The starting design is a nanobody (VHH) modelled against a bacterial DUF1858 domain-containing protein, with all three CDRs meeting a patch of helices and loops. Every structure and change in binding described here is a computational prediction, not an experimental observation.

Target: MKELDLNLTLYQLVQSYPEILDIMFRLGFKEIKAPGMLQTAGRYMTIPKGAKLKKIPLEQIIQAFENVGFTVVGGK

Starting nanobody: EVQLVESGGGLVQPGRSLTLSCAASGFSFADSHSGWYRQAPGKQRELVAAIFRTVTNYADSVKGRFTISRDNAKNSIYLQMNSLRPEDTALYYCAAFDFALDRWYWGQGTQVTVSS

Numbering runs sequentially along each chain, not by an antibody scheme. In CDR1, His33 rests on target Met37 and hydrogen-bonds to target Thr40. CDR2 gathers Phe52, Arg53, Thr54 and Val55 around target Tyr44, while its Asn57 meets target Gln39. In CDR3, Phe97, Phe99 and Trp104 surround target Met37, and Asp102 forms a salt bridge with target Lys54 near the like-charged target Glu31. Framework Leu47 lies against target Pro35.

## Variant 1: F99P/A100G/D102P

F99P/A100G/D102P makes predicted binding much weaker. The parent's Phe99 contacts target Glu31, Met37, Ala41 and Leu53, and its Asp102 supplies the salt bridge. The variant cannot be placed reliably on the target. Losing those side chains may be responsible, as may reshaping CDR3 with prolines and glycine.

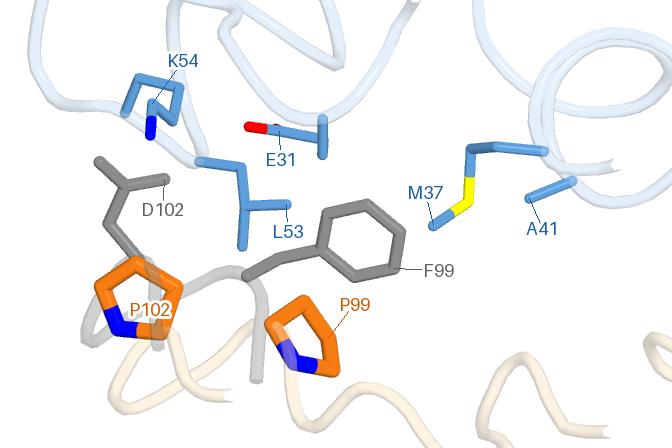
F99P and D102P (old side chains gray, new orange) are shown with target Glu31, Met37, Ala41, Leu53 and Lys54 (blue). Only one of the repeated predictions is pictured each time, with dashes for its possible hydrogen bonds; a bond that most other predictions lack is treated as absent in the text.

## Variant 2: I51Y

I51Y is predicted to destabilize the complex. Binder Ile51 has no consistent target contact, and tyrosine only grazes target Thr40. The larger ring may disturb CDR2 while adding little to the interface.

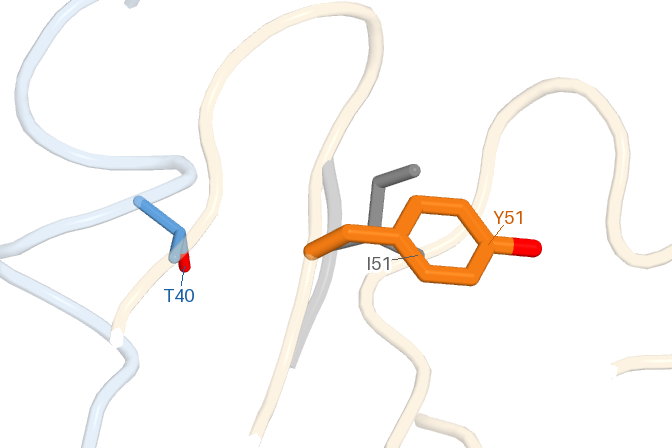
I51Y is shown beside target Thr40.

## Variant 3: S34M/R103S

With S34M/R103S, predicted binding is stronger, and this variant becomes the parent. Neither position holds a target contact before or after. Elsewhere, binder Asn57 gains contact with target Gly36, and binder Phe99 loses target Leu53. These shifts do not clearly explain the gain, and neither change can be credited alone.

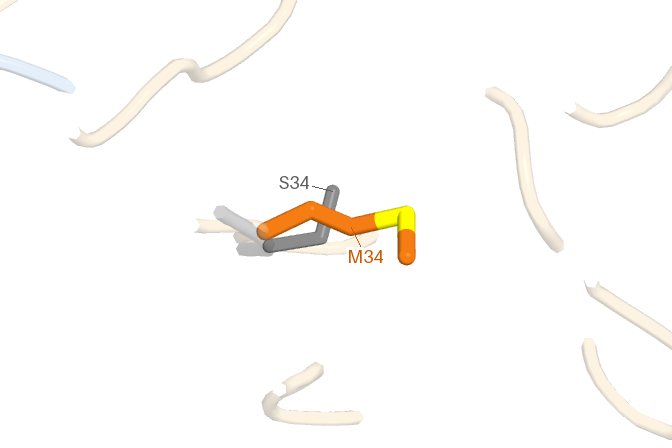
S34M is shown with no target residue near enough to draw.

## Variant 4: N57S/F99L

Predicted binding is weaker with N57S/F99L. The parent's Asn57 sits against target Gly36 and Gln39, and its Phe99 against target Met37 and Ala41. Both smaller replacements make only glancing contacts, and leucine no longer reaches target Met37. Looser packing at either site could account for the loss.

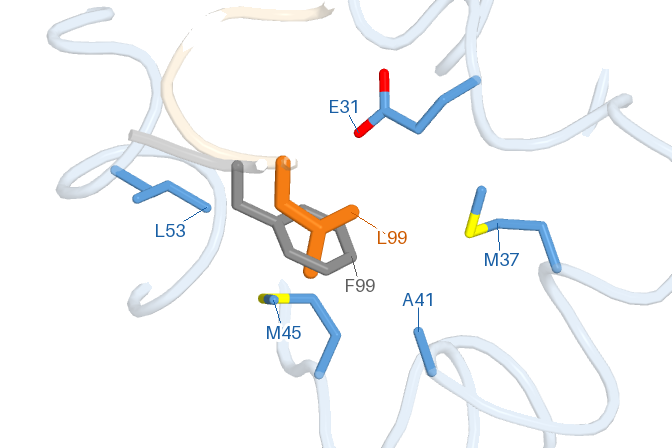
F99L is shown among target Glu31, Met37, Ala41, Met45 and Leu53.

## Variant 5: H33F

H33F is predicted to stabilize the complex and is carried forward. Phenylalanine gives up histidine's hydrogen bond to target Thr40, keeps target Met37 and adds target Gly36. Binder Tyr37 also gains a hydrogen bond to the backbone of target Pro35. A nonpolar ring plausibly suits this largely nonpolar target loop.

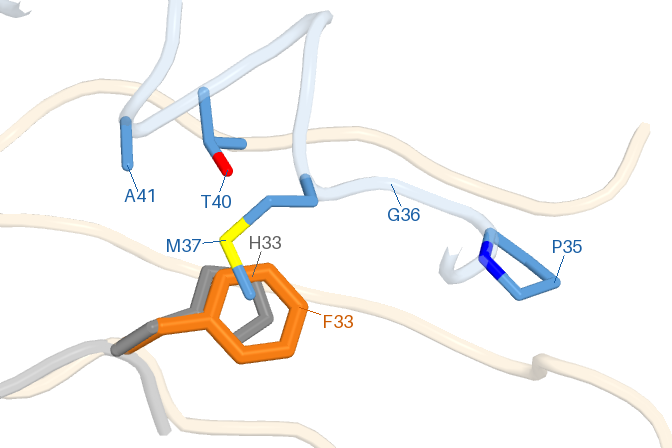
H33F is shown with target Pro35, Gly36, Met37, Thr40 and Ala41.

## Variant 6: S32A/A100L/L101A

S32A/A100L/L101A gives stronger predicted binding and becomes the parent. Binder Leu100 now brushes target Leu53, while binder positions 32 and 101 still lack steady target contacts. That light hydrophobic touch may help, but it is a thin explanation, and the three effects cannot be separated.

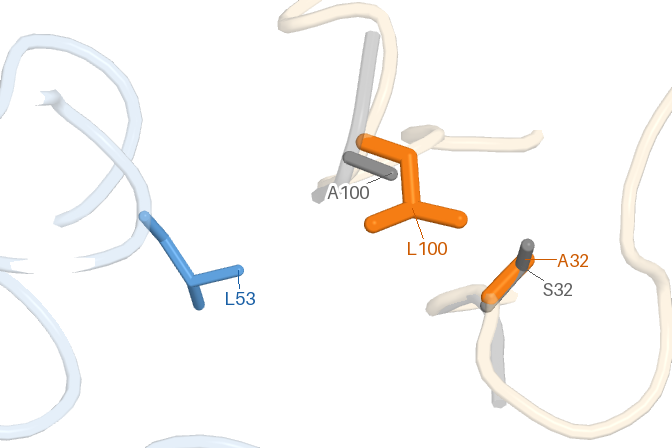
A100L and S32A are shown with target Leu53.

## Variant 7: F33W/R53S/D102E

F33W/R53S/D102E is predicted to destabilize the complex greatly. Tryptophan keeps target Gly36 and Met37 and adds a hydrogen bond to target Thr40. Serine still meets target Tyr44. Glutamate retains the salt bridge to target Lys54 but not the close packing against it, and binder Phe99 loses the contact it has in the parent with target Met45. These modest differences leave the size of the drop unexplained.

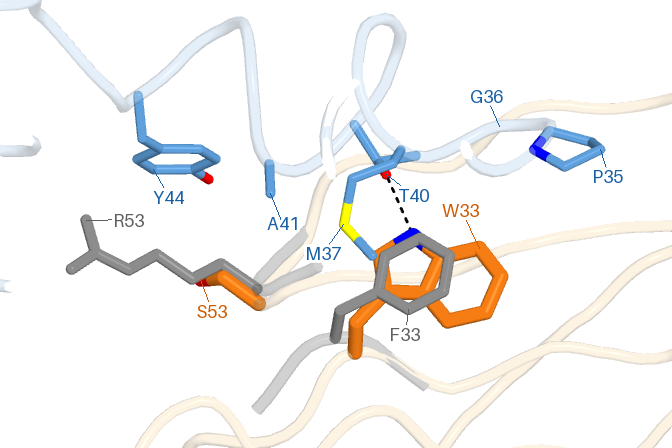
F33W and R53S are shown with target residues including Gly36, Met37, Thr40 and Tyr44.

## Variant 8: W104D

W104D weakens predicted binding. Binder Trp104 covers target Ala34 and Met37, whereas aspartate makes no lasting contact. Binder Phe99 also loses target Met45. A short, charged side chain is probably a poor substitute for a broad ring on this hydrophobic surface.

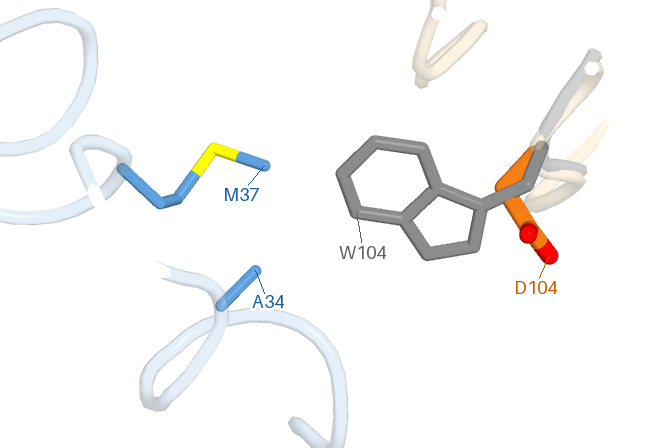
W104D is shown beside target Ala34 and Met37.

## Variant 9: R53V/N57L

For R53V/N57L, predicted binding is weaker. Valine touches target Tyr44 and leucine touches target Gln39, just as the parent's residues do. Both changes replace polar groups with hydrocarbon, but the contacts do not reveal the cause of the loss.

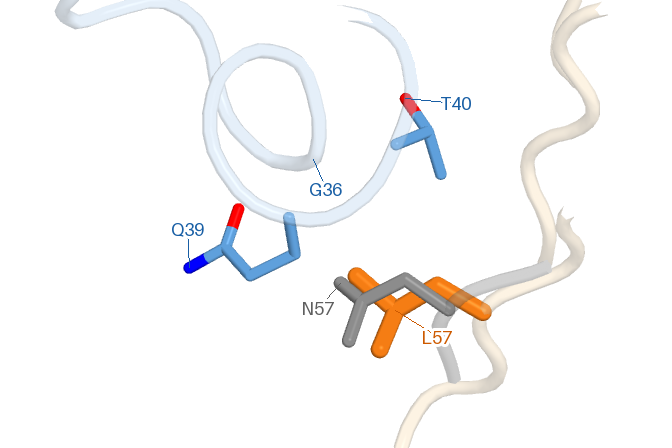
N57L is shown with target Gly36, Gln39 and Thr40.

## Variant 10: R53K

R53K leaves predicted binding about the same, so the parent stays. Lysine lies against target Tyr44 as arginine does, suggesting that either long, positively charged side chain can serve beside this ring.

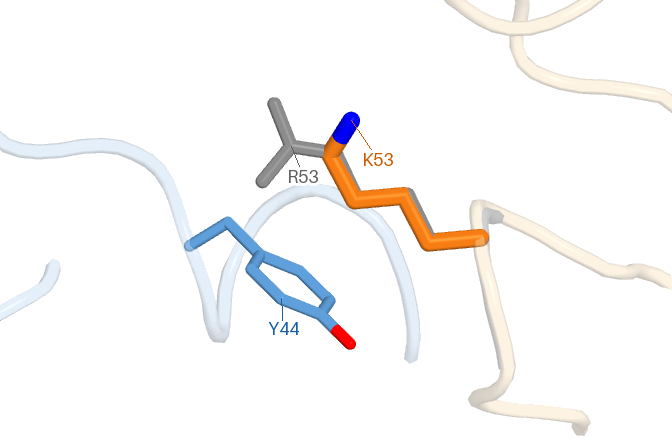
R53K is shown beside target Tyr44.

## Variant 11: F52S/F99N

Predicted binding is far weaker with F52S/F99N. The parent's Phe52 contacts target Thr40, Ala41 and Tyr44, and its Phe99 contacts target Met37, Ala41 and Met45. No dependable binding arrangement emerges for the variant. Replacing both rings with small polar groups probably removes central hydrophobic packing, though each ring's share is unknown.

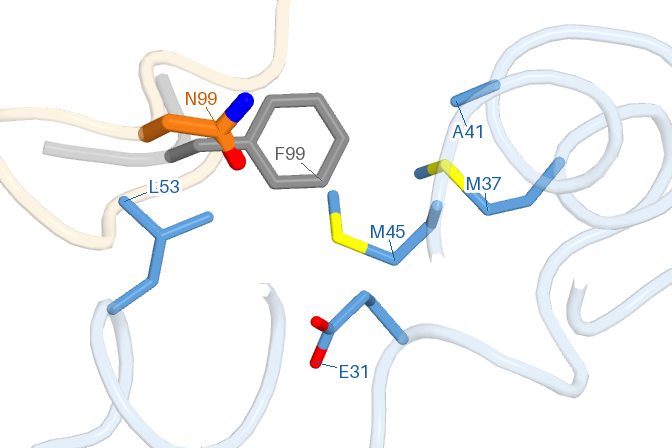
F99N is shown with the variant overlaid on the parent's pose, near target Glu31, Met37, Ala41, Met45 and Leu53.

## Variant 12: V55A

V55A has little effect on predicted binding and is not kept. Alanine holds on to target Thr40 but loses valine's contact with target Tyr44, while binder Asn57 picks up target Gly36. The lost contact is apparently minor or compensated.

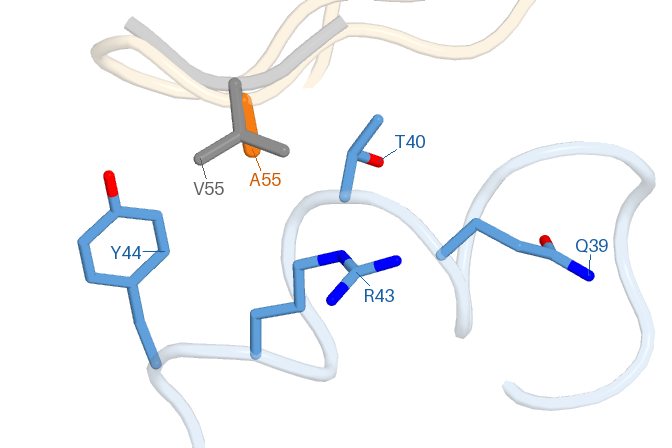
V55A is shown with target Gln39, Thr40, Arg43 and Tyr44.

## Variant 13: I51A/N57T/D102E

Together, I51A/N57T/D102E are predicted to destabilize the complex. Alanine, like isoleucine, only skims target Thr40, which threonine now contacts along with target Gln39. Glutamate again keeps the salt bridge but loses packing against target Lys54. Binder Val55 gains target Arg43, and binder Phe99 trades target Met45 for target Leu53. D102E, shared with variant 7, is a possible cause but is not isolated.

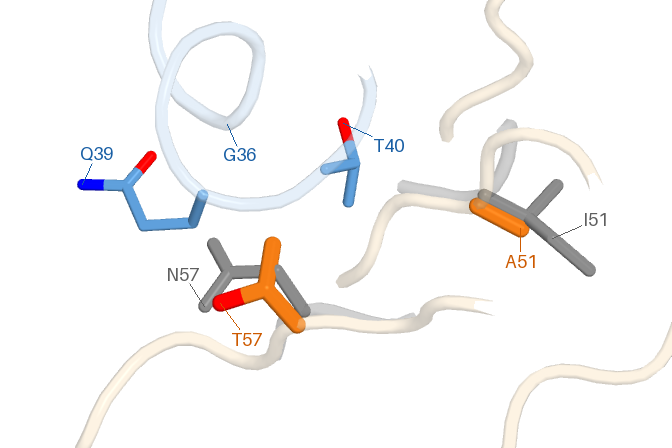
N57T and I51A are shown with target Gly36, Gln39 and Thr40.

## Variant 14: N57D

Predicted binding is essentially unchanged by N57D, and the parent is retained. Aspartate matches asparagine's size and its contact with target Gln39, so the added charge seems to be tolerated.

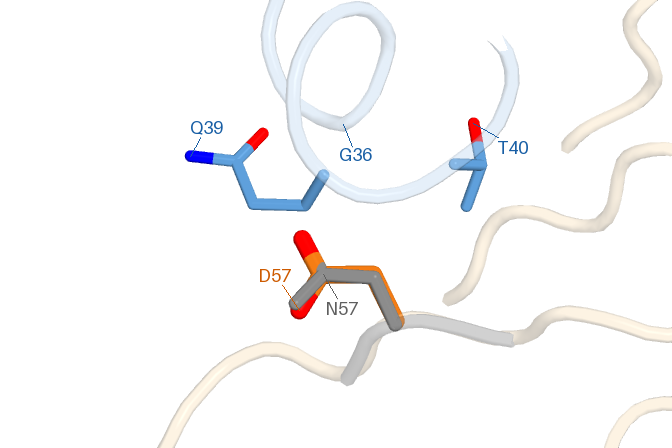
N57D is shown near target Gly36, Gln39 and Thr40.

## Variant 15: F33W/I51T/N57V

F33W/I51T/N57V is roughly neutral for predicted binding and is not carried forward. Tryptophan keeps target Met37, loses target Gly36 and hydrogen-bonds to target Thr40. Binder position 51 loses its faint contact, and valine meets target Thr40 instead of Gln39. Binder Val55 gains target Arg43, while binder Tyr37 loses its hydrogen bond. Gains and losses may cancel, and F33W alone seems unlikely to explain variant 7.

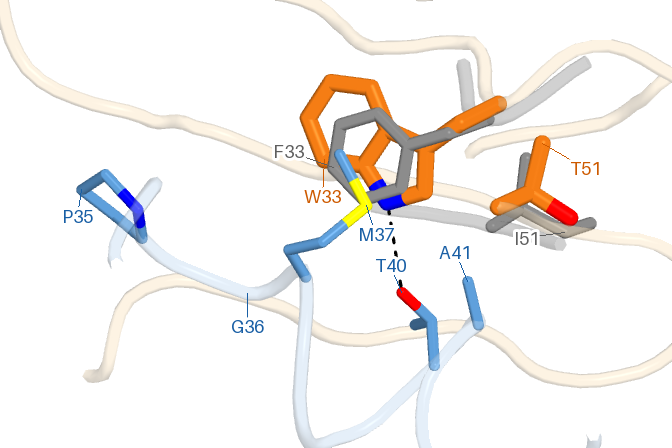
F33W and I51T are shown with target Pro35, Gly36, Met37, Thr40 and Ala41.

## Variant 16: R53W/N57T/D102W

R53W/N57T/D102W yields weaker predicted binding. Binder Trp53 keeps target Tyr44, and threonine adds target Gly36 and Thr40. Binder Trp102 spreads over target Phe29, Glu31, Leu53 and Lys54 and hydrogen-bonds to that glutamate, but cannot form the salt bridge. The wider contact may not make up for the two charged side chains removed.

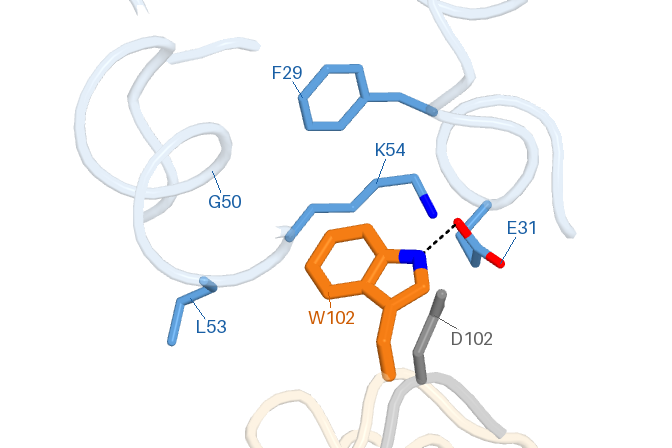
D102W is shown with target Phe29, Glu31, Gly50, Leu53 and Lys54.

## The final design

The best design is variant 6, which carries S32A/H33F/S34M/A100L/L101A/R103S relative to the start. Its predicted binding is much stronger than the starting design's, and its interface is modelled with confidence.

Final nanobody: EVQLVESGGGLVQPGRSLTLSCAASGFSFADAFMGWYRQAPGKQRELVAAIFRTVTNYADSVKGRFTISRDNAKNSIYLQMNSLRPEDTALYYCAAFDFLADSWYWGQGTQVTVSS

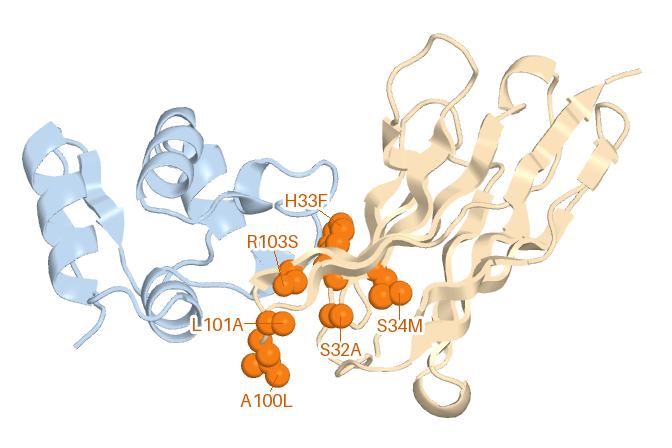
The final complex is shown with the target pale blue, the binder pale orange and side chains that differ from the start as orange spheres.

## What this target wants

The predictions favor aromatic side chains over the target's stretch from Ala34 to Met45. Binder Phe33, Phe97, Phe99 and Trp104 enclose target Met37, and binder Phe52 covers target Thr40, Ala41 and Tyr44. Single changes support Phe33 and Trp104 directly, while the case for the other rings rests on contacts or combined changes. Binder Tyr37 and Thr54 add hydrogen bonds to target Pro35 and Tyr44, respectively. S34M/R103S and S32A/A100L/L101A are favored as groups despite making little contact.

Around that core, the predictions favor keeping arginine or lysine at binder position 53, beside target Tyr44, and aspartate at binder position 102, opposite target Lys54. Every variant departing from these fares worse, although always with other changes present. Binder position 55 tolerates alanine, and 57 tolerates aspartate. The predictions argue against small or polar replacements for the binder's central rings, tyrosine at its position 51, and the proline and glycine combination in CDR3.